Scientist: The target is an HTH myb-type domain-containing protein from Rhizophagus.

Target sequence: MSKVTKEPLFTKEADKSIIDCMVNQGYETLYPNNHFAEIEKVIPEYKAKRIRQRWVDKLKPGLNRDRLSKEEKEFVVQWIKKNLGPNDEIKWKDLISDMEEEFHTLRPDNIPKNYWYTLQRKLLSKISHNEELTPLQILSLLSPNPQLTG

Starting binder: MSRRERRRRRIRRLAREILRELSEMAAEADDEEYDYYYYNDDEEGFDGLTFAEMNRLFFRLLRLALNA

Here is the predicted structure of the unmutated complex.
């Protein structure tokens, strides 16, 4: 199986460039619709989508990076249950916006996302153990054309 | 009972278990090991599945449970 194309990790220098563009140079005001594309021109080793993700996850001023509270964890689970998209996608920006409204704190996108993925890992591990099935075998059971498991 | 019928029963049981466990895990919330690393959807999350694949599998199970 071929590996996914690797992109470089964010360096301290790249982070400083992003912060300088957004905070000191006012790129959000200068380029209201494309500021991350403009930052890509400054640090071309990173795609604009990755720069945006880095900004909202780690660099944006005012981010609360503490562990989620019990109330926030329950909110994440209930929100996802209610807001399943037709393509089985979670709209993380919408969740973060609703959490900010409910809890009055700005969360990085990756904290509730990582919590959700950790829950999934724990749940799949528990089911896999209790049923004595691998995740692949569980996926096979759910296939439209299921293979018999032996 | 047919092999196909046993398989359907197993899937429904799994789906109901997912709903129960999801509620319990959300209430327990001892998850200090979720970390602050940035995860890409195409990164491996569990036992050969990417995070995107895990999420799709989980939503299929969840939808089956809600419809059961």

Colleague: Every structure and outcome here is computed, with nothing measured in a lab.

Scientist: The first mutant has S23→T and R60→E. The binder's S23 grazes the target's K81, and its R60 rests on the target's L142, hydrogen-bonding to that backbone. Would I regret ordering it?

Colleague: Not really; predicted binding is unchanged, so we keep the starting design. T23 meets the target's E74. E60 still touches L142 but loses the hydrogen bond and sits near the target's like-charged D88. New contacts from the binder's first helix may compensate.

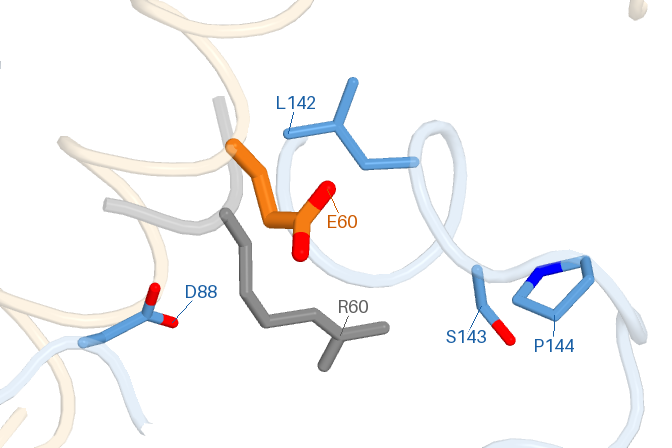
R60→E near the target's D88 and L142, with the old side chain gray, the new one orange and target residues blue. Here and below, any dashes link polar atoms that lie close in one sampled model; the text counts only contacts that most of the models share.

Scientist: Take A26→V and Y36→D. A26 touches the target's V77, while Y36 lies against its I111 and hydrogen-bonds with R65 and N110. Do these swaps undermine what the starting design does well?

Colleague: No, they build on it: predicted binding is far better, making this the best design so far. V26 covers the target's E74 as well as V77, and D36 forms salt bridges with its K58 and R65. Fuller packing and an acid facing two basic residues could both help.

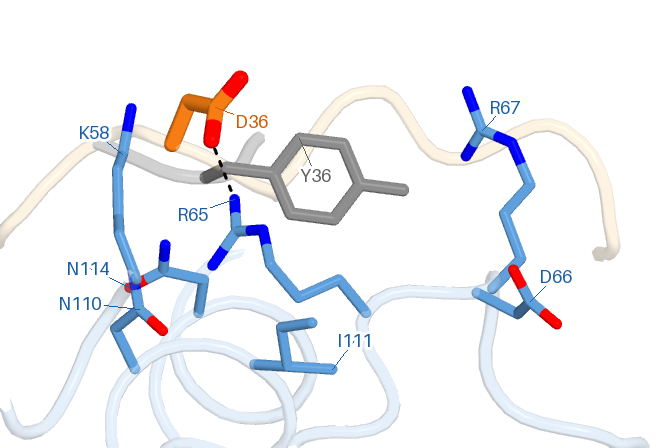
Y36→D with the target's K58, R65, N110 and I111.

Scientist: What do E17→R and D31→A do to affinity? E17 hydrogen-bonds to the target's N130 near its acidic E131, and D31 just brushes its R67.

Colleague: Nothing meaningful; predicted affinity holds steady, so neither is kept. R17 lies against the target's I127, and A31 remains peripheral. Relief from charge repulsion may be offset by the lost hydrogen bond.

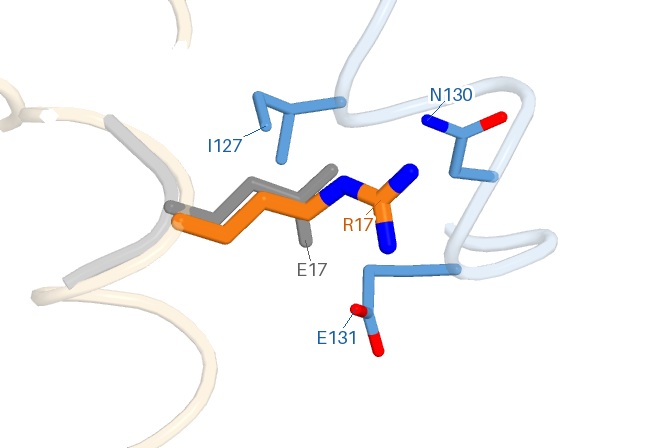
E17→R with the target's I127, N130 and E131.

Scientist: Do E32→Q and Y34→I improve or worsen binding? E32's backbone bonds to the target's R67. Y34 sits against its N114 and Y115 and bonds to L68's backbone.

Colleague: Neither; the prediction looks neutral, and both are dropped. Q32 hydrogen-bonds to the target's K122. I34 gives up the L68 bond but preserves the packing, which may be enough.

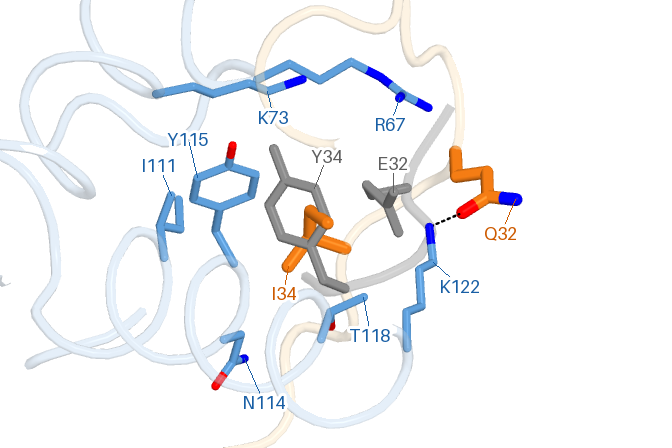
Y34→I and E32→Q with the target's R67, N114, Y115 and K122.

Scientist: What do L49→F and L66→A do to binding? L49 nestles against the target's P135 and L136, while L66 skims its L84.

Colleague: They weaken it in the model and are set aside. F49 shifts from P135 toward the target's L139, and A66 has no lasting contact. The binder's R7 and R10 also lose backbone hydrogen bonds. The larger ring may fit poorly, though trimming L66 could contribute.

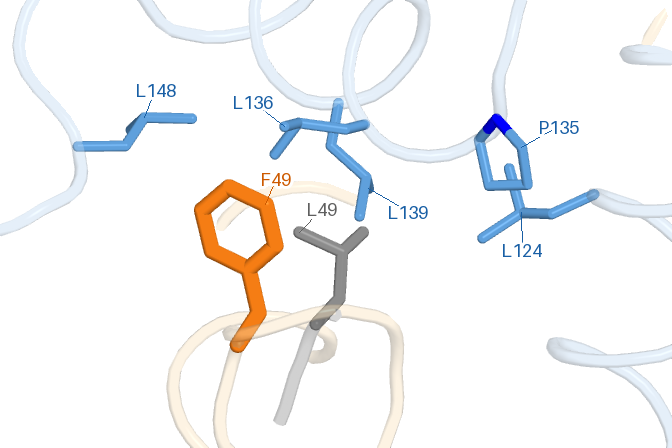
L49→F with the target's P135, L136 and L139.

Scientist: Tell me whether binding rises with D41→V, L57→E and L66→R. D41 pairs with the target's K113 and bonds to Y117. L57 sits among its L124, I138, L139 and L142, and L66 is near its L84.

Colleague: No, predicted binding falls sharply, so we discard them. No reliable bound arrangement emerges, leaving no contacts to read. Burying a charge among four hydrophobic residues is a plausible cause, but D41's polar partnerships are sacrificed too.

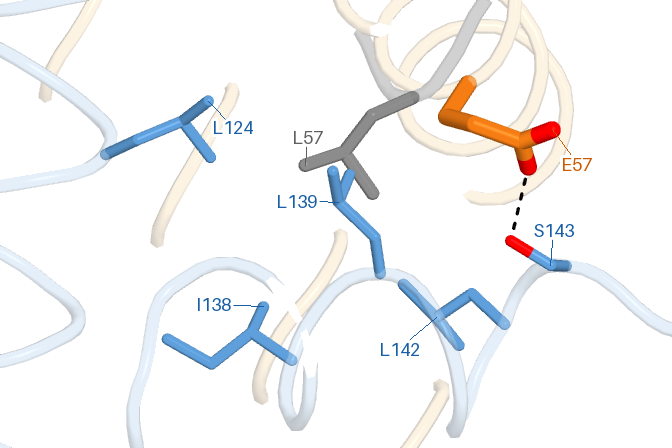
L57→E with the target's L124, I138, L139 and L142.

Scientist: Would I regret ordering A29→L, F46→N and L66→Y? A29 and L66 only graze the target's K73 and L84, respectively. F46 lies across its R121, L124, S125 and P135.

Colleague: Probably; predicted binding gets far worse, and nothing carries forward. The model cannot place the binder with confidence. I suspect a small polar asparagine cannot cover the ring's broad footprint, though the two bulkier swaps might also interfere.

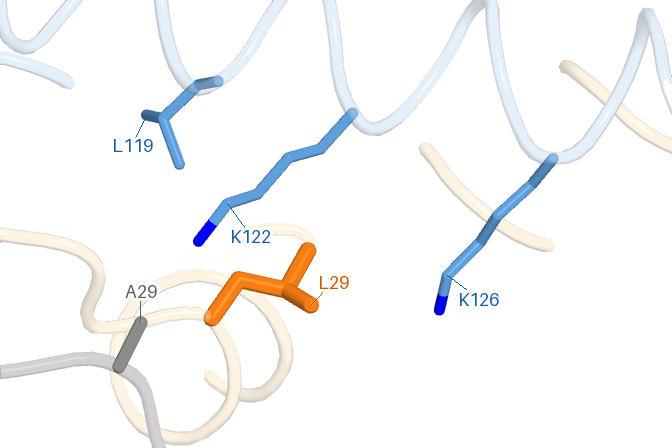
A29→L with the target's L119, K122 and K126.

Scientist: Do D36→W, L57→E and L66→Q undermine the best design so far? D36 bridges to the target's K58 and R65, L57 occupies its patch around L139, and L66 borders its L84.

Colleague: Yes, badly, by the prediction, so they go. Again the binder's placement is uncertain. Both mutants containing E57 fare this way, which suggests the patch rejects charge, but tryptophan also cannot replace D36's salt bridges.

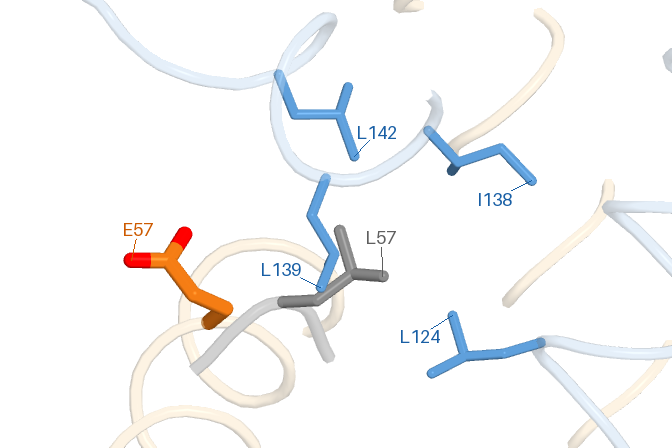
L57→E beside the target's L124, I138, L139 and L142.

Scientist: What happens to affinity with V26→A, D36→Y and R56→A? V26 covers the target's E74 and V77, D36 pairs with its K58 and R65, and R56 leans on its D88.

Colleague: Predicted affinity drops, so we keep the existing residues. A26 touches only V77, Y36 scarcely reaches the target's N114, and A56 nearly loses D88. This supports the value of V26 and D36 together, without separating them or clearing R56→A.

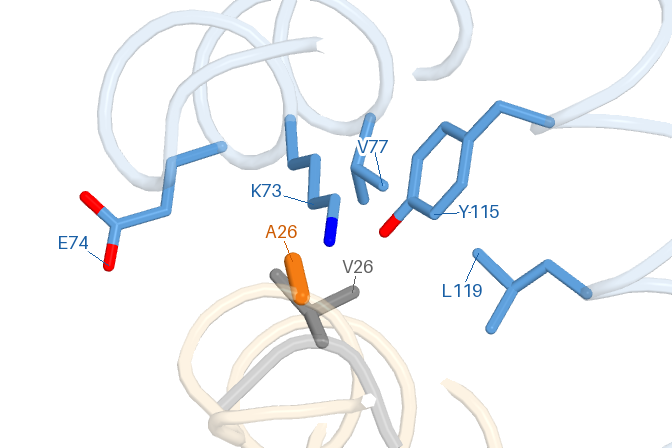
V26→A with the target's E74 and V77.

Scientist: Is binding better or worse with E32→D, F59→L and R60→A? E32's backbone bonds to the target's R67. F59 contacts its I80, L84, D88 and I90, and R60 rests on its L142.

Colleague: Neither; it looks neutral in the model, and none is adopted. D32 keeps the backbone bond and adds a salt bridge to the target's K73. L59 retains every partner but I80, and A60 still touches L142. The smaller side chains apparently preserve enough packing.

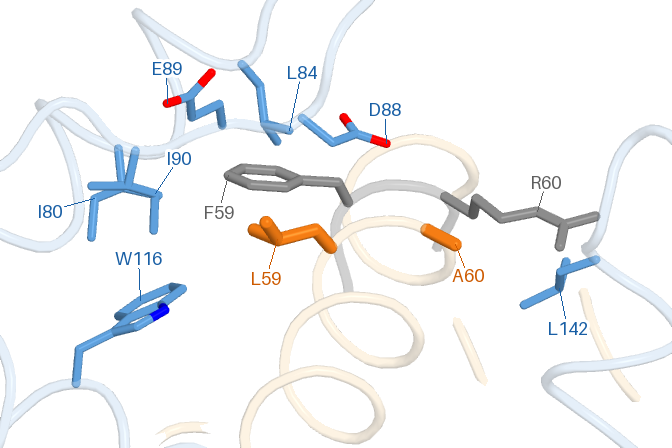
F59→L and R60→A with the target's I80, L84, D88, I90 and L142.

Scientist: How does binding respond to Y34→F and L49→N? Y34 bonds to the target's L68 backbone and lies against N114 and Y115. L49 covers its P135 and L136.

Colleague: It weakens greatly in the prediction, so both are rejected. F34 moves toward the target's L119 and K122, N49 makes no stable contact, and the binder's D36 loses both salt bridges. Since the I34 mutant tolerated losing the hydroxyl, I suspect the missing hydrophobic anchor at 49, though neither swap is isolated.

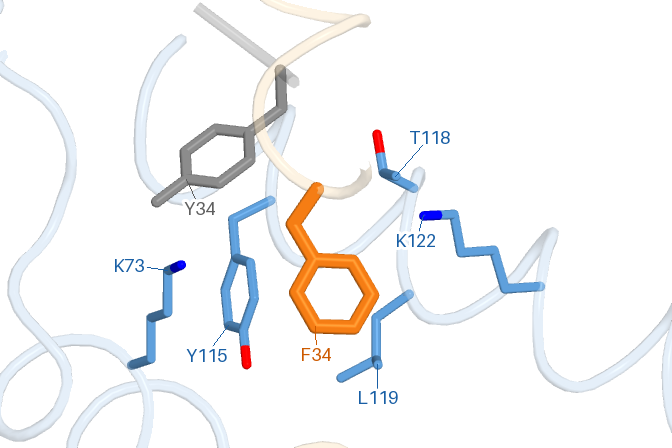
Y34→F with the target's Y115, L119 and K122, the old binder overlaid on the new pose.

Scientist: Does binding rise after L14→I, G45→A and F59→L? L14 touches the target's E131, and G45's backbone bonds to its R121. F59 sits against its I80, L84, D88 and I90.

Colleague: Yes, predicted binding rises, and this becomes the best design so far. I14 also reaches the target's L141, L59 trades I80 for E89, and A45 has no consistent contact. The binder's L22 now meets the target's W116. The helices may seat better, but F59→L appeared in a neutral mutant too, so I cannot credit it alone.

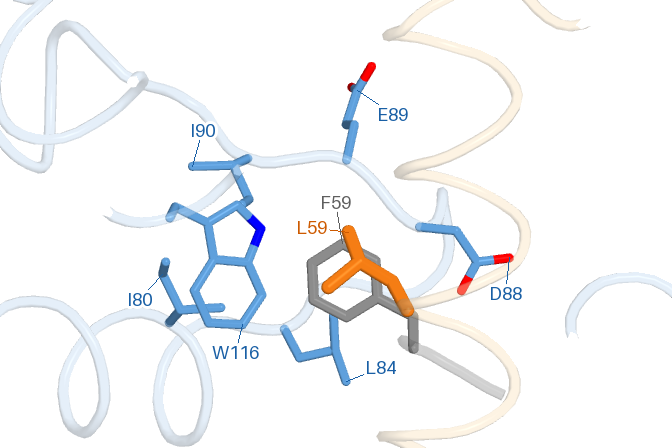
F59→L with the target's I80, L84, E89 and I90.

Scientist: Are I14→H, F46→N and R63→N swaps I'd regret? I14 contacts the target's E131 and L141, and F46 now covers its P135, L136 and L139. R63 touches its L84, bonds to G85's backbone and pairs with D88.

Colleague: Probably; predicted binding is far worse, so we leave them behind. H14 loses L141, N46 hardly reaches P135, and N63 retains only L84. Asparagine is presumably too short and lacks the charge to do R63's job. Both N46 mutants also fare badly, hinting that the ring matters.

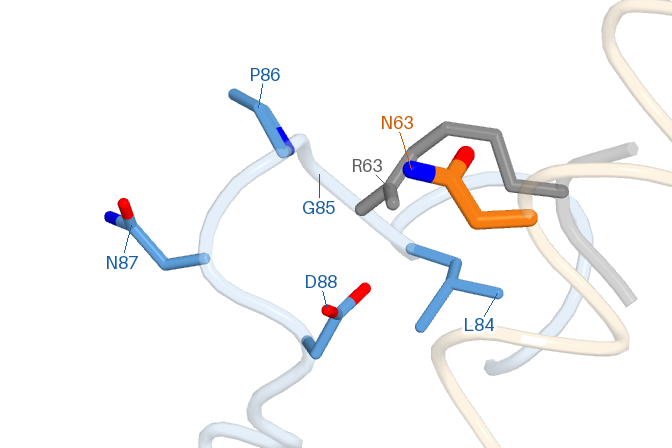
R63→N with the target's L84, G85 and D88.

Scientist: Do L57→M and L66→V undermine the best design so far? Here L57 touches the target's L139, and L66 its K81.

Colleague: No, the mutant keeps pace in the prediction, without replacing it. M57 holds L139 and adds the target's S140, while V66 meets its L84. Unlike glutamate, methionine keeps position 57 hydrophobic, which probably explains the tolerance.

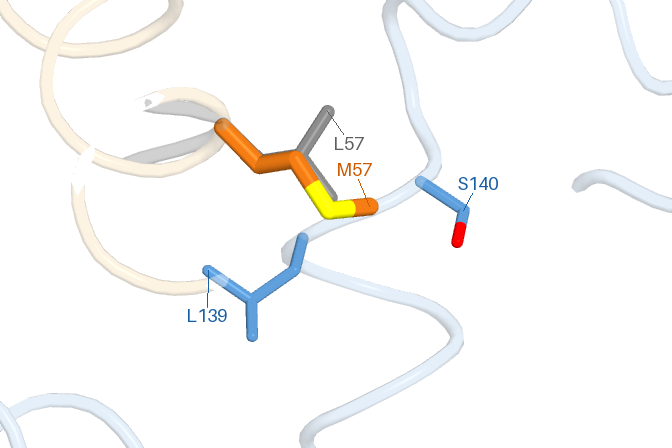
L57→M with the target's L139 and S140.

Scientist: What do F58→W and L66→E do to affinity? F58 fits against the target's W116, Q120, L123 and L139, and L66 rests on its K81.

Colleague: They lower predicted affinity sharply and are dropped. W58 gains the target's L124 but loses W116 and L139, and E66 barely reaches K81. The binder's I14, I18 and L22 each lose a hydrophobic partner. Tryptophan's bulk may push that helix away, although the new charge at 66 could share the blame.

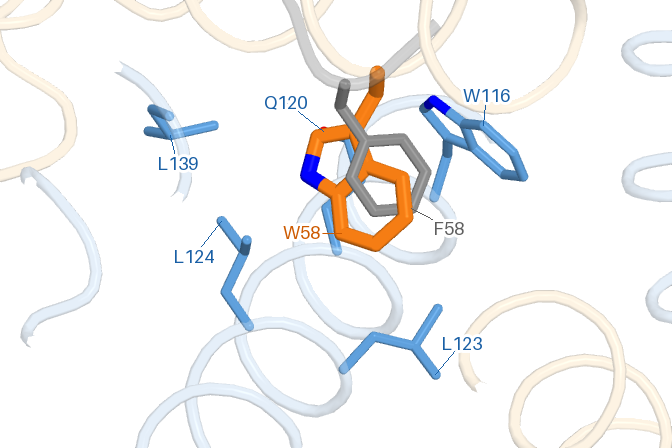
F58→W with the target's W116, Q120, L123, L124 and L139.

Scientist: Can you tell me whether Y39→R and L57→I help or hurt? Y39 lies on the target's N114 and Y117, its backbone bonding to K113. L57 contacts the target's L139.

Colleague: They hurt predicted binding, so neither stays. R39 gains a salt bridge to the target's D57 and touches N110, but abandons the tyrosine's contacts. I57 meets the target's L124 and L139. The salt bridge may not repay the lost aromatic packing, or branched isoleucine may sit less comfortably in the helix.

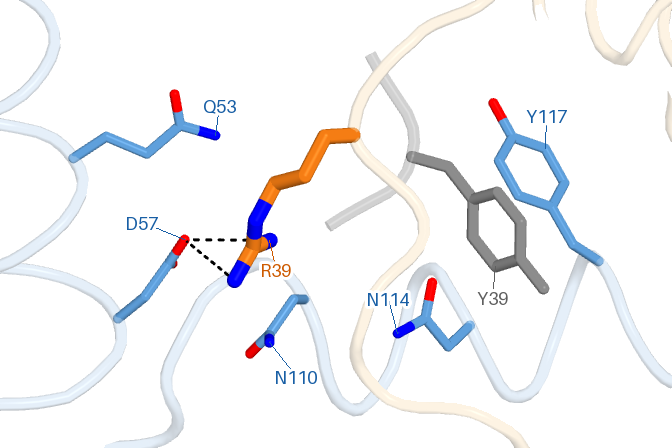
Y39→R with the target's D57, N110, N114 and Y117.

Scientist: What do E33→Q and F58→V do to binding? E33 only brushes the target's R67, while F58 contacts its W116, Q120, L123 and L139.

Colleague: They strengthen it in the model, giving a new best design so far. Q33's backbone bonds to the target's T118, and the binder's D35 gains a hydrogen bond to N114. V58 touches just Q120 and L124. Valine may relieve crowding, consistent with the tryptophan result, or the gain may come from the loop.

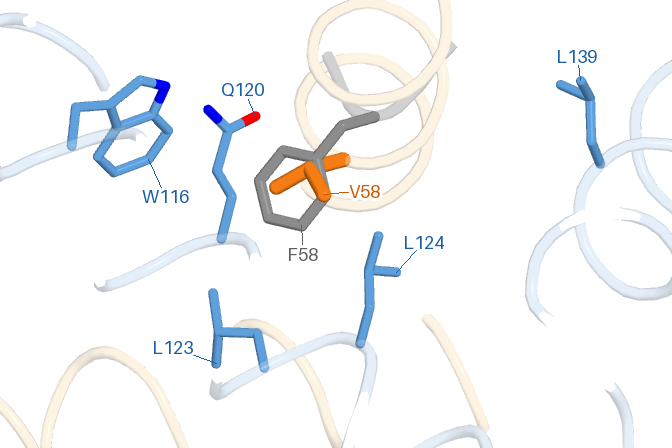
F58→V with the target's W116, Q120, L123 and L124.

Scientist: Does binding go up with D30→Q and A45→W? D30 grazes the target's K73, and in this design A45's backbone bonds to its R121.

Colleague: No, predicted binding falls, and neither is kept. Q30's backbone bonds to K73, and W45 lies against R121 instead of bonding to it. The binder's Q33, D35 and D36 lose hydrogen bonds to the target's T118, N114 and N110, respectively, suggesting a displaced loop.

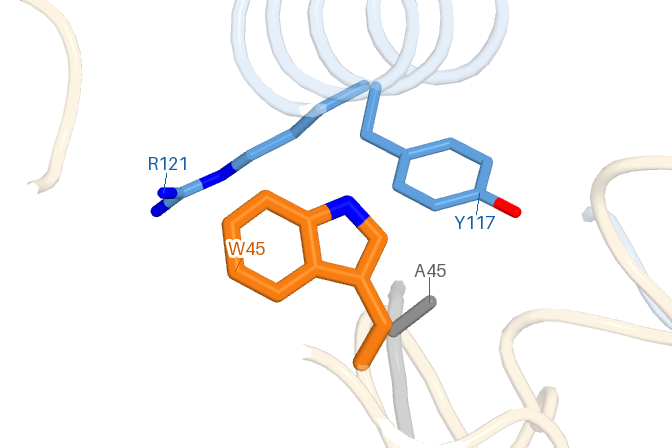
A45→W with the target's Y117 and R121.

Scientist: Which design is best overall?

Colleague: The one carrying L14→I, A26→V, E33→Q, Y36→D, G45→A, F58→V and F59→L. It is predicted to bind far better than the start, with a confidently modelled interface.

Final binder: MSRRERRRRRIRRIAREILRELSEMVAEADDEQYDDYYYNDDEEAFDGLTFAEMNRLVLRLLRLALNA

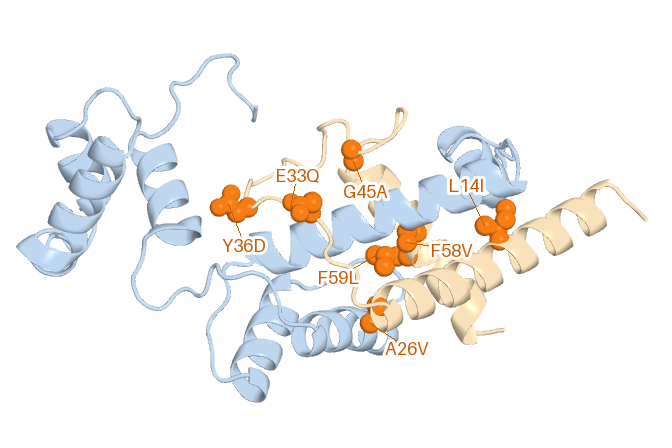
The final complex, with the target pale blue, the binder pale orange and the changed side chains as orange spheres.

Scientist: What does this target want from a binder?

Colleague: The predictions favor two helices presenting mostly hydrophobic faces. On the binder's first, I11, I14, I18, L22, M25 and V26 cover the target's V77, L123, I127, L141 and their neighbors. On its second, leucine or methionine at 57 suits the target's L139 patch, with modestly sized V58 and L59 alongside. R63 pairs with the target's D88.

In the binder's loop, they favor an acid at 36 facing the target's K58, tyrosine at 39, a small residue at 45, and F46 and L49 over the target's P135. Binder positions 17, 32 and 60 look more forgiving.

They disfavor charge at 57, asparagine at 46, 49 or 63, and tryptophan at 36, 45 or 58. Every swap came with others, so each preference remains an inference.